Side chain replacements in a minibinder against an EthD domain-containing protein

The starting design is a 94-residue minibinder that sits mainly with its second and fourth helices against its target, an EthD domain-containing protein from Herpotrichiellaceae. All structures and binding changes here are computed predictions, not laboratory measurements.

Target sequence: MPYITMVAYPDTPTATFDEEYYVHKHLPMVFQQWEMYGLLDWKVIKFDKNPGDSRPYIAASYMTWNSAESFKTATATDSMVLMIEDLKNFSNIEPVFLNGSIIGSR

Starting binder sequence: NEVSPENVEELLEIEKRRAKKIDSDNSLEVGFFLNSVKKKAGGNAPVVLLRLLEFFKEQGEIVAALVAVRFLKIVYKDDPDVVAKAEKVEKELQ

Co-folded model of the target and the binder:
């Protein structure tokens, strides 16, 4: 059963987010480390602003795993620490985590 | 400014409350939480993080405790005392 993990970065007045680094350095490193554990692909969403020039999040990663167990296995490895320590290279934001199974698609 | 023993206890109480609000079964979320604590604690980070490891163990949060062990052993790999303390707790988790 495919499993989705999302890491979303809130938009606040002091928030900084280096999308170039995230897309071209951070996520490729994540994929290189976790493909062997069943990470199938990743996407980065850059959110549009809502009416009134606001948005809850600047950006998010959207990752597809072949199973929830694959995600659990990958994040139980030492490479999880590498990814956490890389945060300082692209953002000052503490992210929000949204994970779940796909319950519908076409 | 240097963090005193009293500042360690104050920070620890704040971070214990935050720890109860995260998904302690999500290893990635726990890892980001620990990293934020490390940043806040400065030079006292090993002490505060070892105390949080004990806290997770005491609460029965095995996933979070193992994340904390891994975080300490990797981040402080050059500090044998920190690594040894983390390994002692790891054995107690088994």
């Amino acid at each position: 059963m495919p499993y989705i993990t999302m890491v979303a970065y809130p938009d606040t007045p002091t928030a900084t987010f280096d999308e170039e680094y995230y897309v071209h350095k951070h996520l490729p490193m994540v994929f290189q480390q976790w493909e062997m554990y069943g990470l199938l692909d990743w996407k980065v969403i850059k959110f549009d602003k809502n009416p009134g020039d606001s948005r809850p999040y600047i950006a998010a990663s959207y990752m597809t795993w072949n199973s929830a167990e694959s995600f659990k296995t990958a994040t139980a490895t030492d490479s999880m620490v590498l990814m956490i320590e890389d945060l300082k290279n692209f953002s000052n934001i503490e992210p929000v985590f949204l994970n779940g199974s796909i319950i519908g698609s076409r | 400014n240097e963090v005193s023993p009293e500042n360690v206890e104050e920070l620890l109480e704040i971070e214990k409350r935050r720890a109860k609000k995260i998904d302690s079964d999500n290893s990635l979320e726990v890892g980001f939480f620990l990293n934020s604590v490390k940043k806040k604690a400065g030079g006292n980070a090993p002490v505060v993080l070892l105390r949080l490891l004990e806290f997770f163990k005491e609460q029965g949060e095995i996933v979070a405790a193992l994340v904390a062990v891994r975080f300490l052993k990797i981040v402080y790999k050059d500090d044998p005392d920190v690594v040894a303390k983390a390994e002692k707790v790891e054995k107690e988790l088994q």

On binder helix 2, Ser27 meets target Thr75, while Leu28 and Glu29 lie against target Phe97. Binder Phe32 covers target Ile84, Leu87, Pro95 and Phe97, and binder Asn35 also touches Ile84. Target Glu94 meets binder Ser36 and forms a salt bridge with binder Arg18. From helix 4, Val67, Arg70 and Ile74 rest on the target between Ala76 and Val81.

Each mutant is built on and compared with the template, the best design so far. Its replacements carry forward only if it becomes the new template.

Q: Binder Ser27 rests against target Thr75. What follows from changing serine 27 to asparagine?

A: There is a predicted gain, and this mutant becomes the template. Asn27 keeps the contact and adds hydrogen bonds to target Thr75 and the backbone of target Lys72. Binder Asn26 and Leu28 also come against target Phe71. The longer amide side chain probably reaches polar partners that serine's hydroxyl cannot.

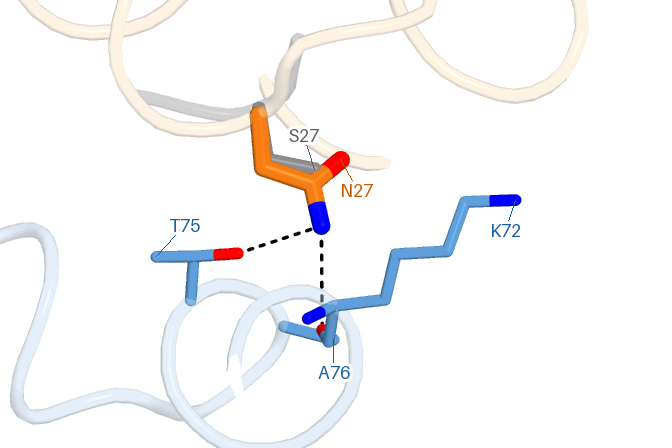
Serine 27 (gray) to asparagine (orange), with target Lys72, Thr75 and Ala76 in blue. In every panel, a dashed line is a polar contact in that particular model; only those that persist from model to model count as bonds in the text.

Q: Binder Asn26, in a loop, touches target Phe71, and binder Gly31 grazes target Met80 and Ile84. What about changing asparagine 26 to histidine and glycine 31 to tyrosine?

A: The predicted loss is large. No reliable bound arrangement emerges, so there are no new contacts to read. A ring in place of glycine might crowd the target, but either replacement could be responsible.

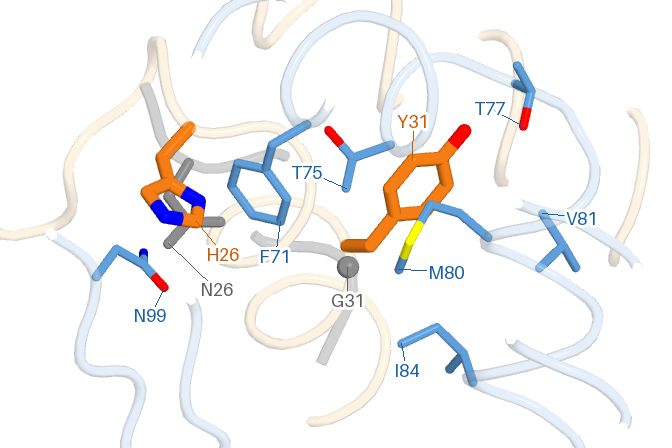
Asparagine 26 to histidine and glycine 31 to tyrosine, with target Phe71, Met80 and Ile84.

Q: Binder Asn27 hydrogen bonds to target Lys72 and Thr75, and binder Glu29 lies on target Phe97. How does changing asparagine 27 to arginine and glutamate 29 to phenylalanine fare?

A: It is expected to reduce affinity greatly. Arg27 touches target Thr75 and Ala76 without either hydrogen bond, while Phe29 stays on Phe97. Binder Arg70 also loses its bond to the backbone of target Ala76. The missing bonds are a plausible cause, though the two replacements cannot be separated.

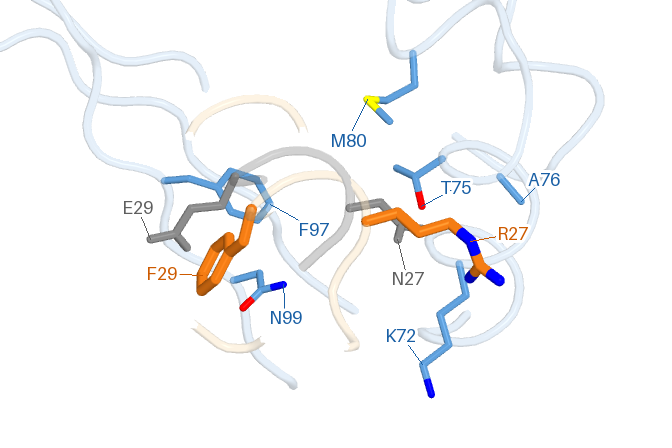
Asparagine 27 to arginine and glutamate 29 to phenylalanine, with target Lys72, Thr75, Ala76 and Phe97.

Q: Binder Glu29 leans on the ring of target Phe97. What does changing glutamate 29 to isoleucine do?

A: It brings a predicted loss. Ile29 still touches Phe97, and binder Arg70 and Phe71 pick up target Val81. These contacts do not explain the decline.

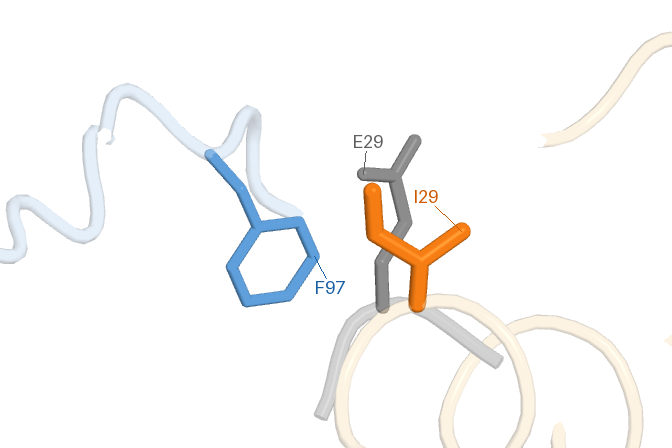
Glutamate 29 to isoleucine, with target Phe97.

Q: Binder Glu29 and Ser36 meet target Phe97 and Glu94, respectively. What comes of changing glutamate 29 to tyrosine and serine 36 to alanine?

A: Affinity is expected to fall. Both new residues keep the same partners, so the contacts offer no clear reason. Alanine lacks a hydroxyl to offer the target's carboxylate, but the tyrosine could equally be the cause.

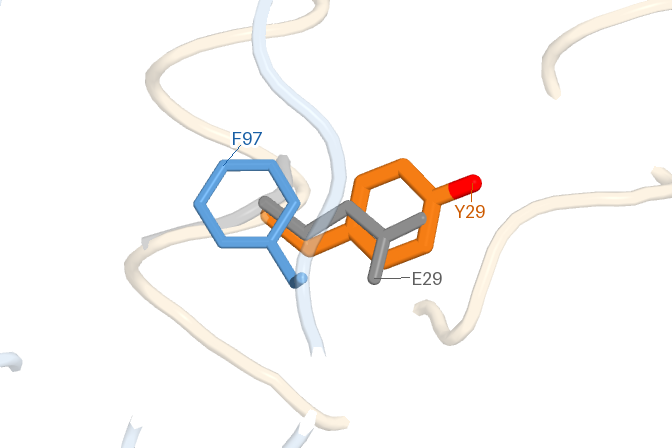
Glutamate 29 to tyrosine, with target Phe97.

Q: With binder Glu29 on target Phe97 and binder Gly31 just brushing target Met80 and Ile84, what is the effect of changing glutamate 29 to glutamine and glycine 31 to arginine?

A: A large predicted loss follows, and the binder cannot be placed on the target with confidence. This mutant shares the removal of Gly31 with the earlier one that could not be placed, which casts suspicion on that position.

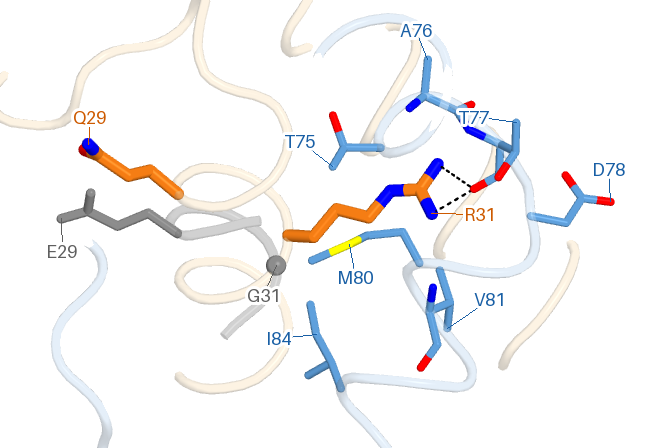
Glutamate 29 to glutamine and glycine 31 to arginine, with target Met80, Val81 and Ile84.

Q: Binder Leu28 touches target Phe71, Ile84 and Phe97, sharing the last with binder Glu29. What happens on changing leucine 28 to glutamate and glutamate 29 to arginine?

A: The pair is expected to reduce affinity. Glu28 lies among target Phe71, Met80 and Phe97, Arg29 stays on Phe97, and binder Arg70 loses its salt bridge to target Asp78. A carboxylate is probably costly in such nonpolar surroundings, although this mutant alone cannot assign the loss.

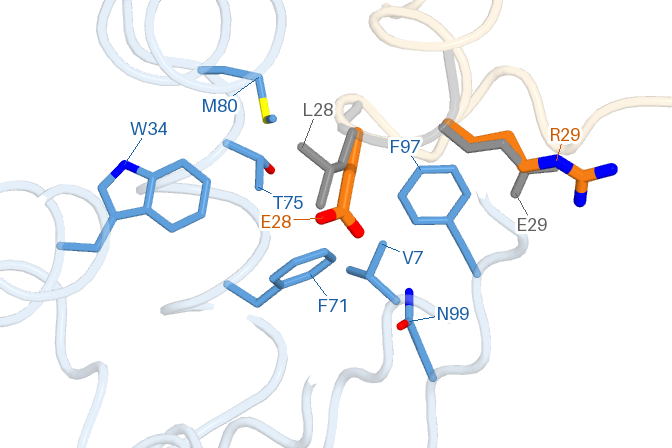
Leucine 28 to glutamate and glutamate 29 to arginine, with target Phe71, Met80 and Phe97.

Q: Binder Asn27 bonds to target Lys72 and Thr75, while binder Ile74 rests on target Asp78 and Val81. What about changing asparagine 27 to glutamate and isoleucine 74 to valine?

A: This mutant shows a large predicted loss. Val74 keeps both partners, but Glu27 touches Thr75 without either hydrogen bond, and the salt bridge from binder Arg70 to target Asp78 disappears. A charged glutamate side chain cannot donate hydrogen bonds as an amide does, which may account for part of the loss.

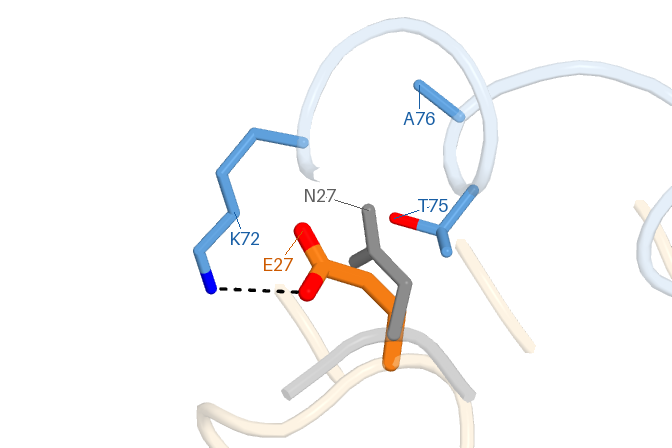
Asparagine 27 to glutamate, with target Lys72, Thr75 and Ala76.

Q: Binder Gly31 makes only glancing contact with target Met80 and Ile84. What does changing glycine 31 to arginine do by itself?

A: It is expected to reduce affinity sharply, and no trustworthy complex emerges. This replacement is thus enough to reproduce the loss seen alongside Gln29. Glycine probably lets helix 2 approach the target more closely than a long side chain allows.

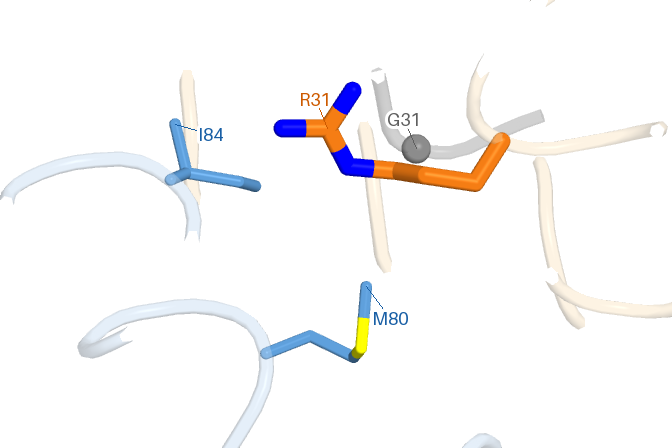
Glycine 31 to arginine, with target Met80 and Ile84.

Q: The binder's own Phe71, on helix 4, skims target Val81 and Ile84. How does changing phenylalanine 71 to tyrosine compare with the template?

A: Predicted affinity is about the same. Tyr71 only grazes those two residues and target Glu85, so the added hydroxyl seems to meet neither a useful partner nor an obstacle.

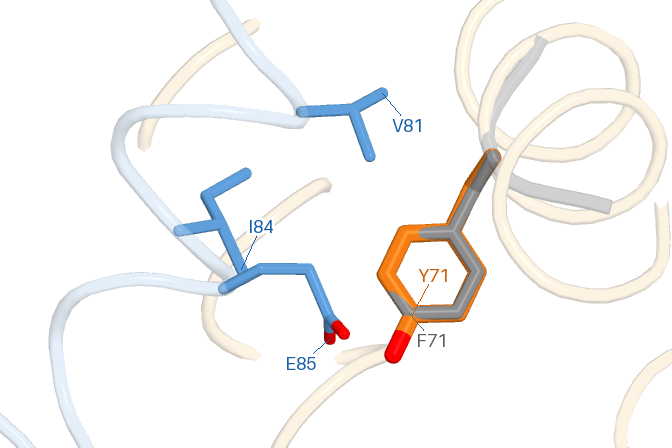
Binder phenylalanine 71 to tyrosine, with target Val81, Ile84 and Glu85.

Q: Binder Glu29 sits against target Phe97. What results from changing glutamate 29 to arginine alone?

A: Little or no change is predicted. Arg29 stays on Phe97 and hydrogen bonds to its backbone and to target Asn99, perhaps only repaying the cost of shedding water and fixing a flexible chain. Since Arg29 is tolerated alone, Glu28 is the likely source of the loss when the two are paired.

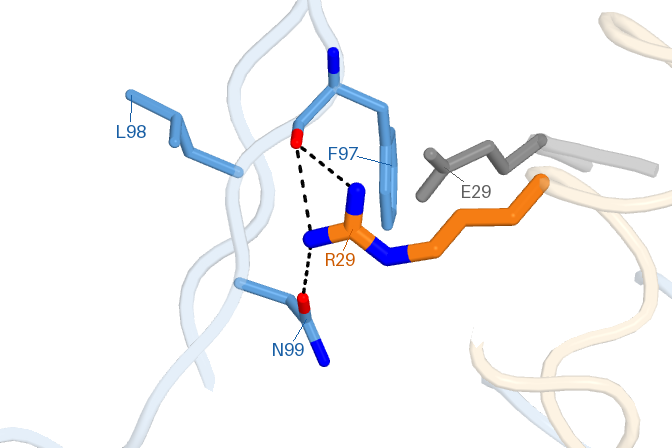
Glutamate 29 to arginine, with target Phe97, Leu98 and Asn99.

Q: Binder Gly31 lies just within reach of target Met80 and Ile84. What about changing glycine 31 to aspartate?

A: The result is a large predicted loss, with no dependable placement of the binder. A short acidic residue fares like a long basic one, suggesting that lack of room matters more than the sign of the charge.

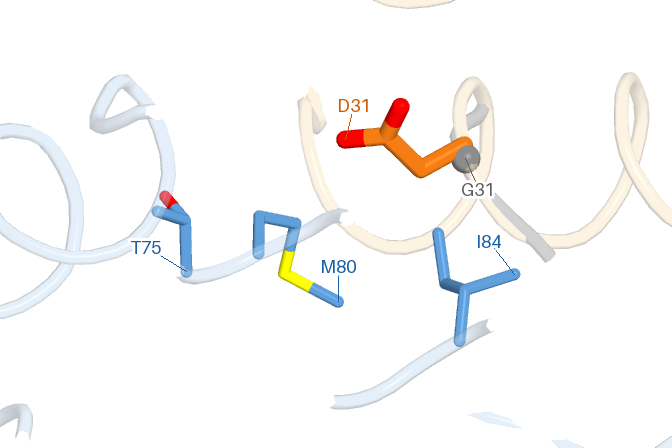
Glycine 31 to aspartate, with target Thr75, Met80 and Ile84.

Q: Binder Asn27 bonds to target Lys72 and Thr75, and binder Leu28 contacts target Phe71, Ile84 and Phe97. What follows from changing asparagine 27 to serine and leucine 28 to tyrosine?

A: Affinity is expected to drop steeply. Ser27 touches Thr75 but loses both hydrogen bonds. Tyr28 keeps leucine's partners and adds target Val7, Trp34, Thr75 and Met80, so more contacts need not mean a better fit. The lost bonds, crowding by the ring, or both may be responsible.

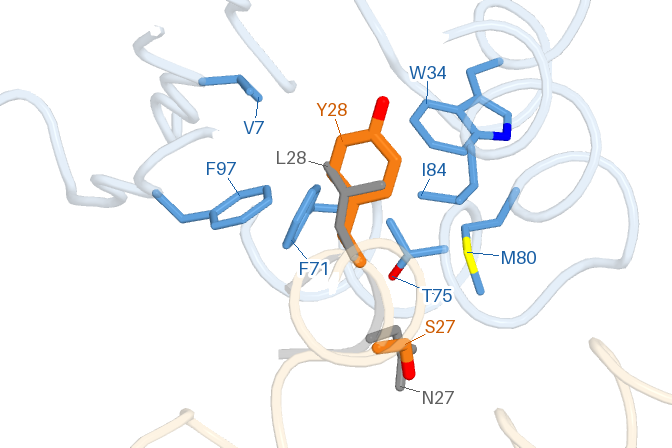
Asparagine 27 to serine and leucine 28 to tyrosine, with target Val7, Trp34, Phe71, Thr75 and Phe97.

Q: Binder Leu28 lies against target Phe71, Ile84 and Phe97, and binder Asn35 touches only Ile84. How does changing leucine 28 to methionine and asparagine 35 to tyrosine fare?

A: It is expected to enhance affinity, and this mutant becomes the template. Met28 keeps leucine's partners and adds target Thr75 and Met80. Tyr35 spreads over target Ile84, Glu85 and Leu87 and hydrogen bonds to the backbone of target Lys88. Binder Lys38 gains a salt bridge to target Glu85, while binder Arg18 loses its own to target Glu94. Flexible methionine may mould to the nonpolar patch as tyrosine covers more of the target helix, but neither can be credited alone.

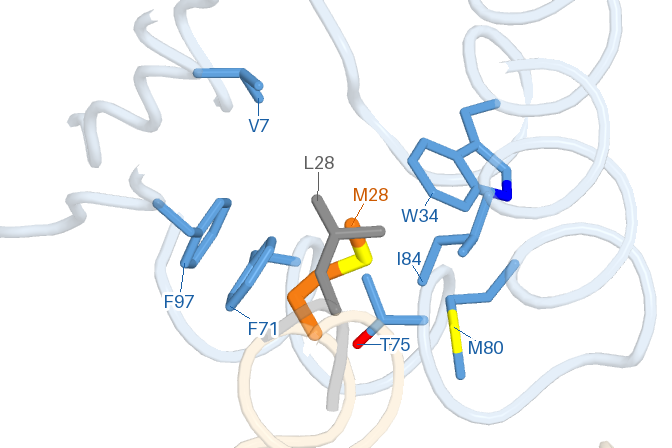
Leucine 28 to methionine, with target Phe71, Thr75, Met80, Ile84 and Phe97.

Q: Binder Met28 now contacts target Phe71, Thr75, Met80, Ile84 and Phe97. What does changing methionine 28 to asparagine do?

A: It gives a predicted loss. Of those partners, Asn28 retains only Phe71 and Phe97. A short polar amide probably fills this hydrophobic site less well.

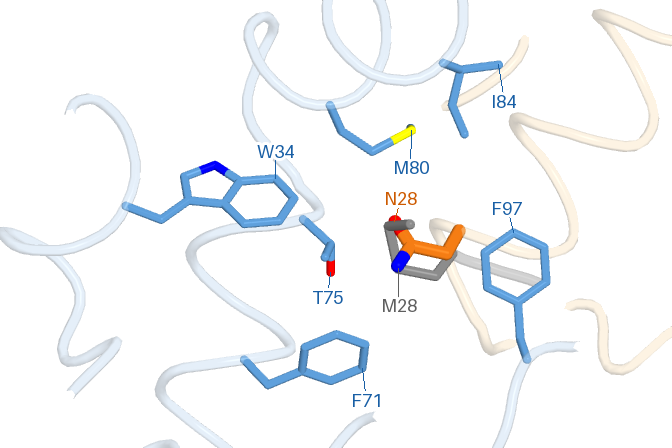
Methionine 28 to asparagine, with target Phe71, Met80, Ile84 and Phe97.

Q: Binder Asn27 bonds to target Lys72 and Thr75, and binder Lys38 pairs with target Glu85. What comes of changing asparagine 27 to glutamine and lysine 38 to arginine?

A: Together they cause a large predicted loss. Arg38 keeps the salt bridge. Gln27 still bonds to Thr75 and touches target Ala76, but misses the Lys72 backbone, and binder Val67 leaves target Met80. Glutamine's extra methylene may misplace the amide, though a cost from Arg38 cannot be excluded.

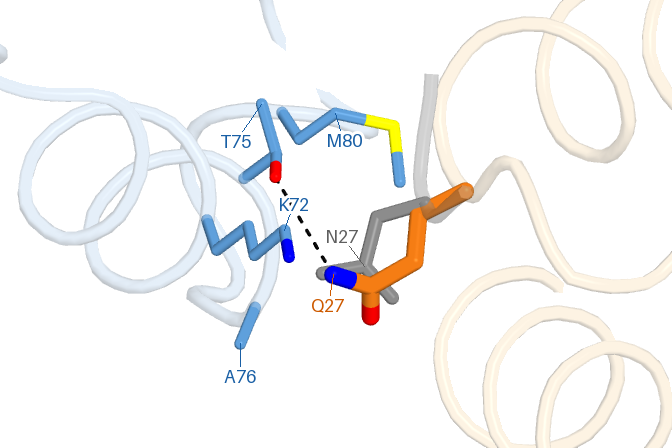
Asparagine 27 to glutamine, with target Lys72, Thr75, Ala76 and Met80.

The best design overall carries serine 27 to asparagine, leucine 28 to methionine and asparagine 35 to tyrosine. It shows a large predicted gain over the start, and its interface is modelled with confidence.

Final binder sequence: NEVSPENVEELLEIEKRRAKKIDSDNNMEVGFFLYSVKKKAGGNAPVVLLRLLEFFKEQGEIVAALVAVRFLKIVYKDDPDVVAKAEKVEKELQ

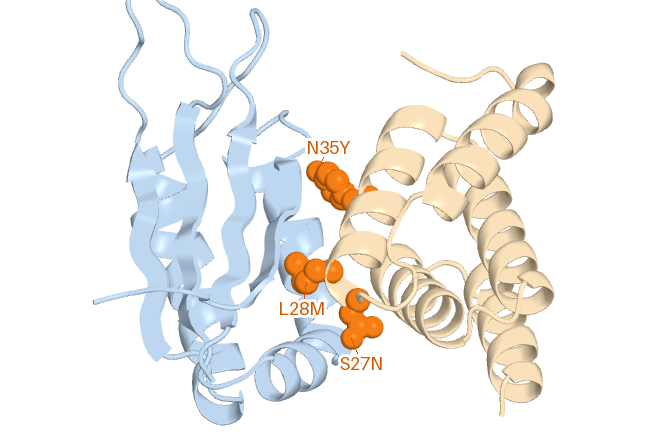
The final complex, with the target pale blue, the binder pale orange and the side chains that differ from the start as orange spheres.

The predictions favor a binder whose helix 2 lies close against the target. At binder position 27 they favor asparagine, which bonds to both target Thr75 and the Lys72 backbone. Every mutant that gives it up suffers a large predicted loss, though each has a second replacement. Position 28 appears to suit a nonpolar chain such as methionine or leucine, sharing target Ile84 and Phe97 with binder Phe32. Tyrosine is favored at 35, at least alongside Met28. On helix 4, the best design keeps Arg70 paired with target Asp78, and nonpolar Val67 and Ile74 against target Met80 and Val81.

Binder position 71 accepts phenylalanine or tyrosine, and position 29 accepts glutamate or arginine, whereas mutants with isoleucine or an aromatic residue at 29 show predicted losses. The predictions also argue against charged or short polar residues at 28 and, most clearly, against replacing Gly31, where having no side chain seems to be what lets the binder fit.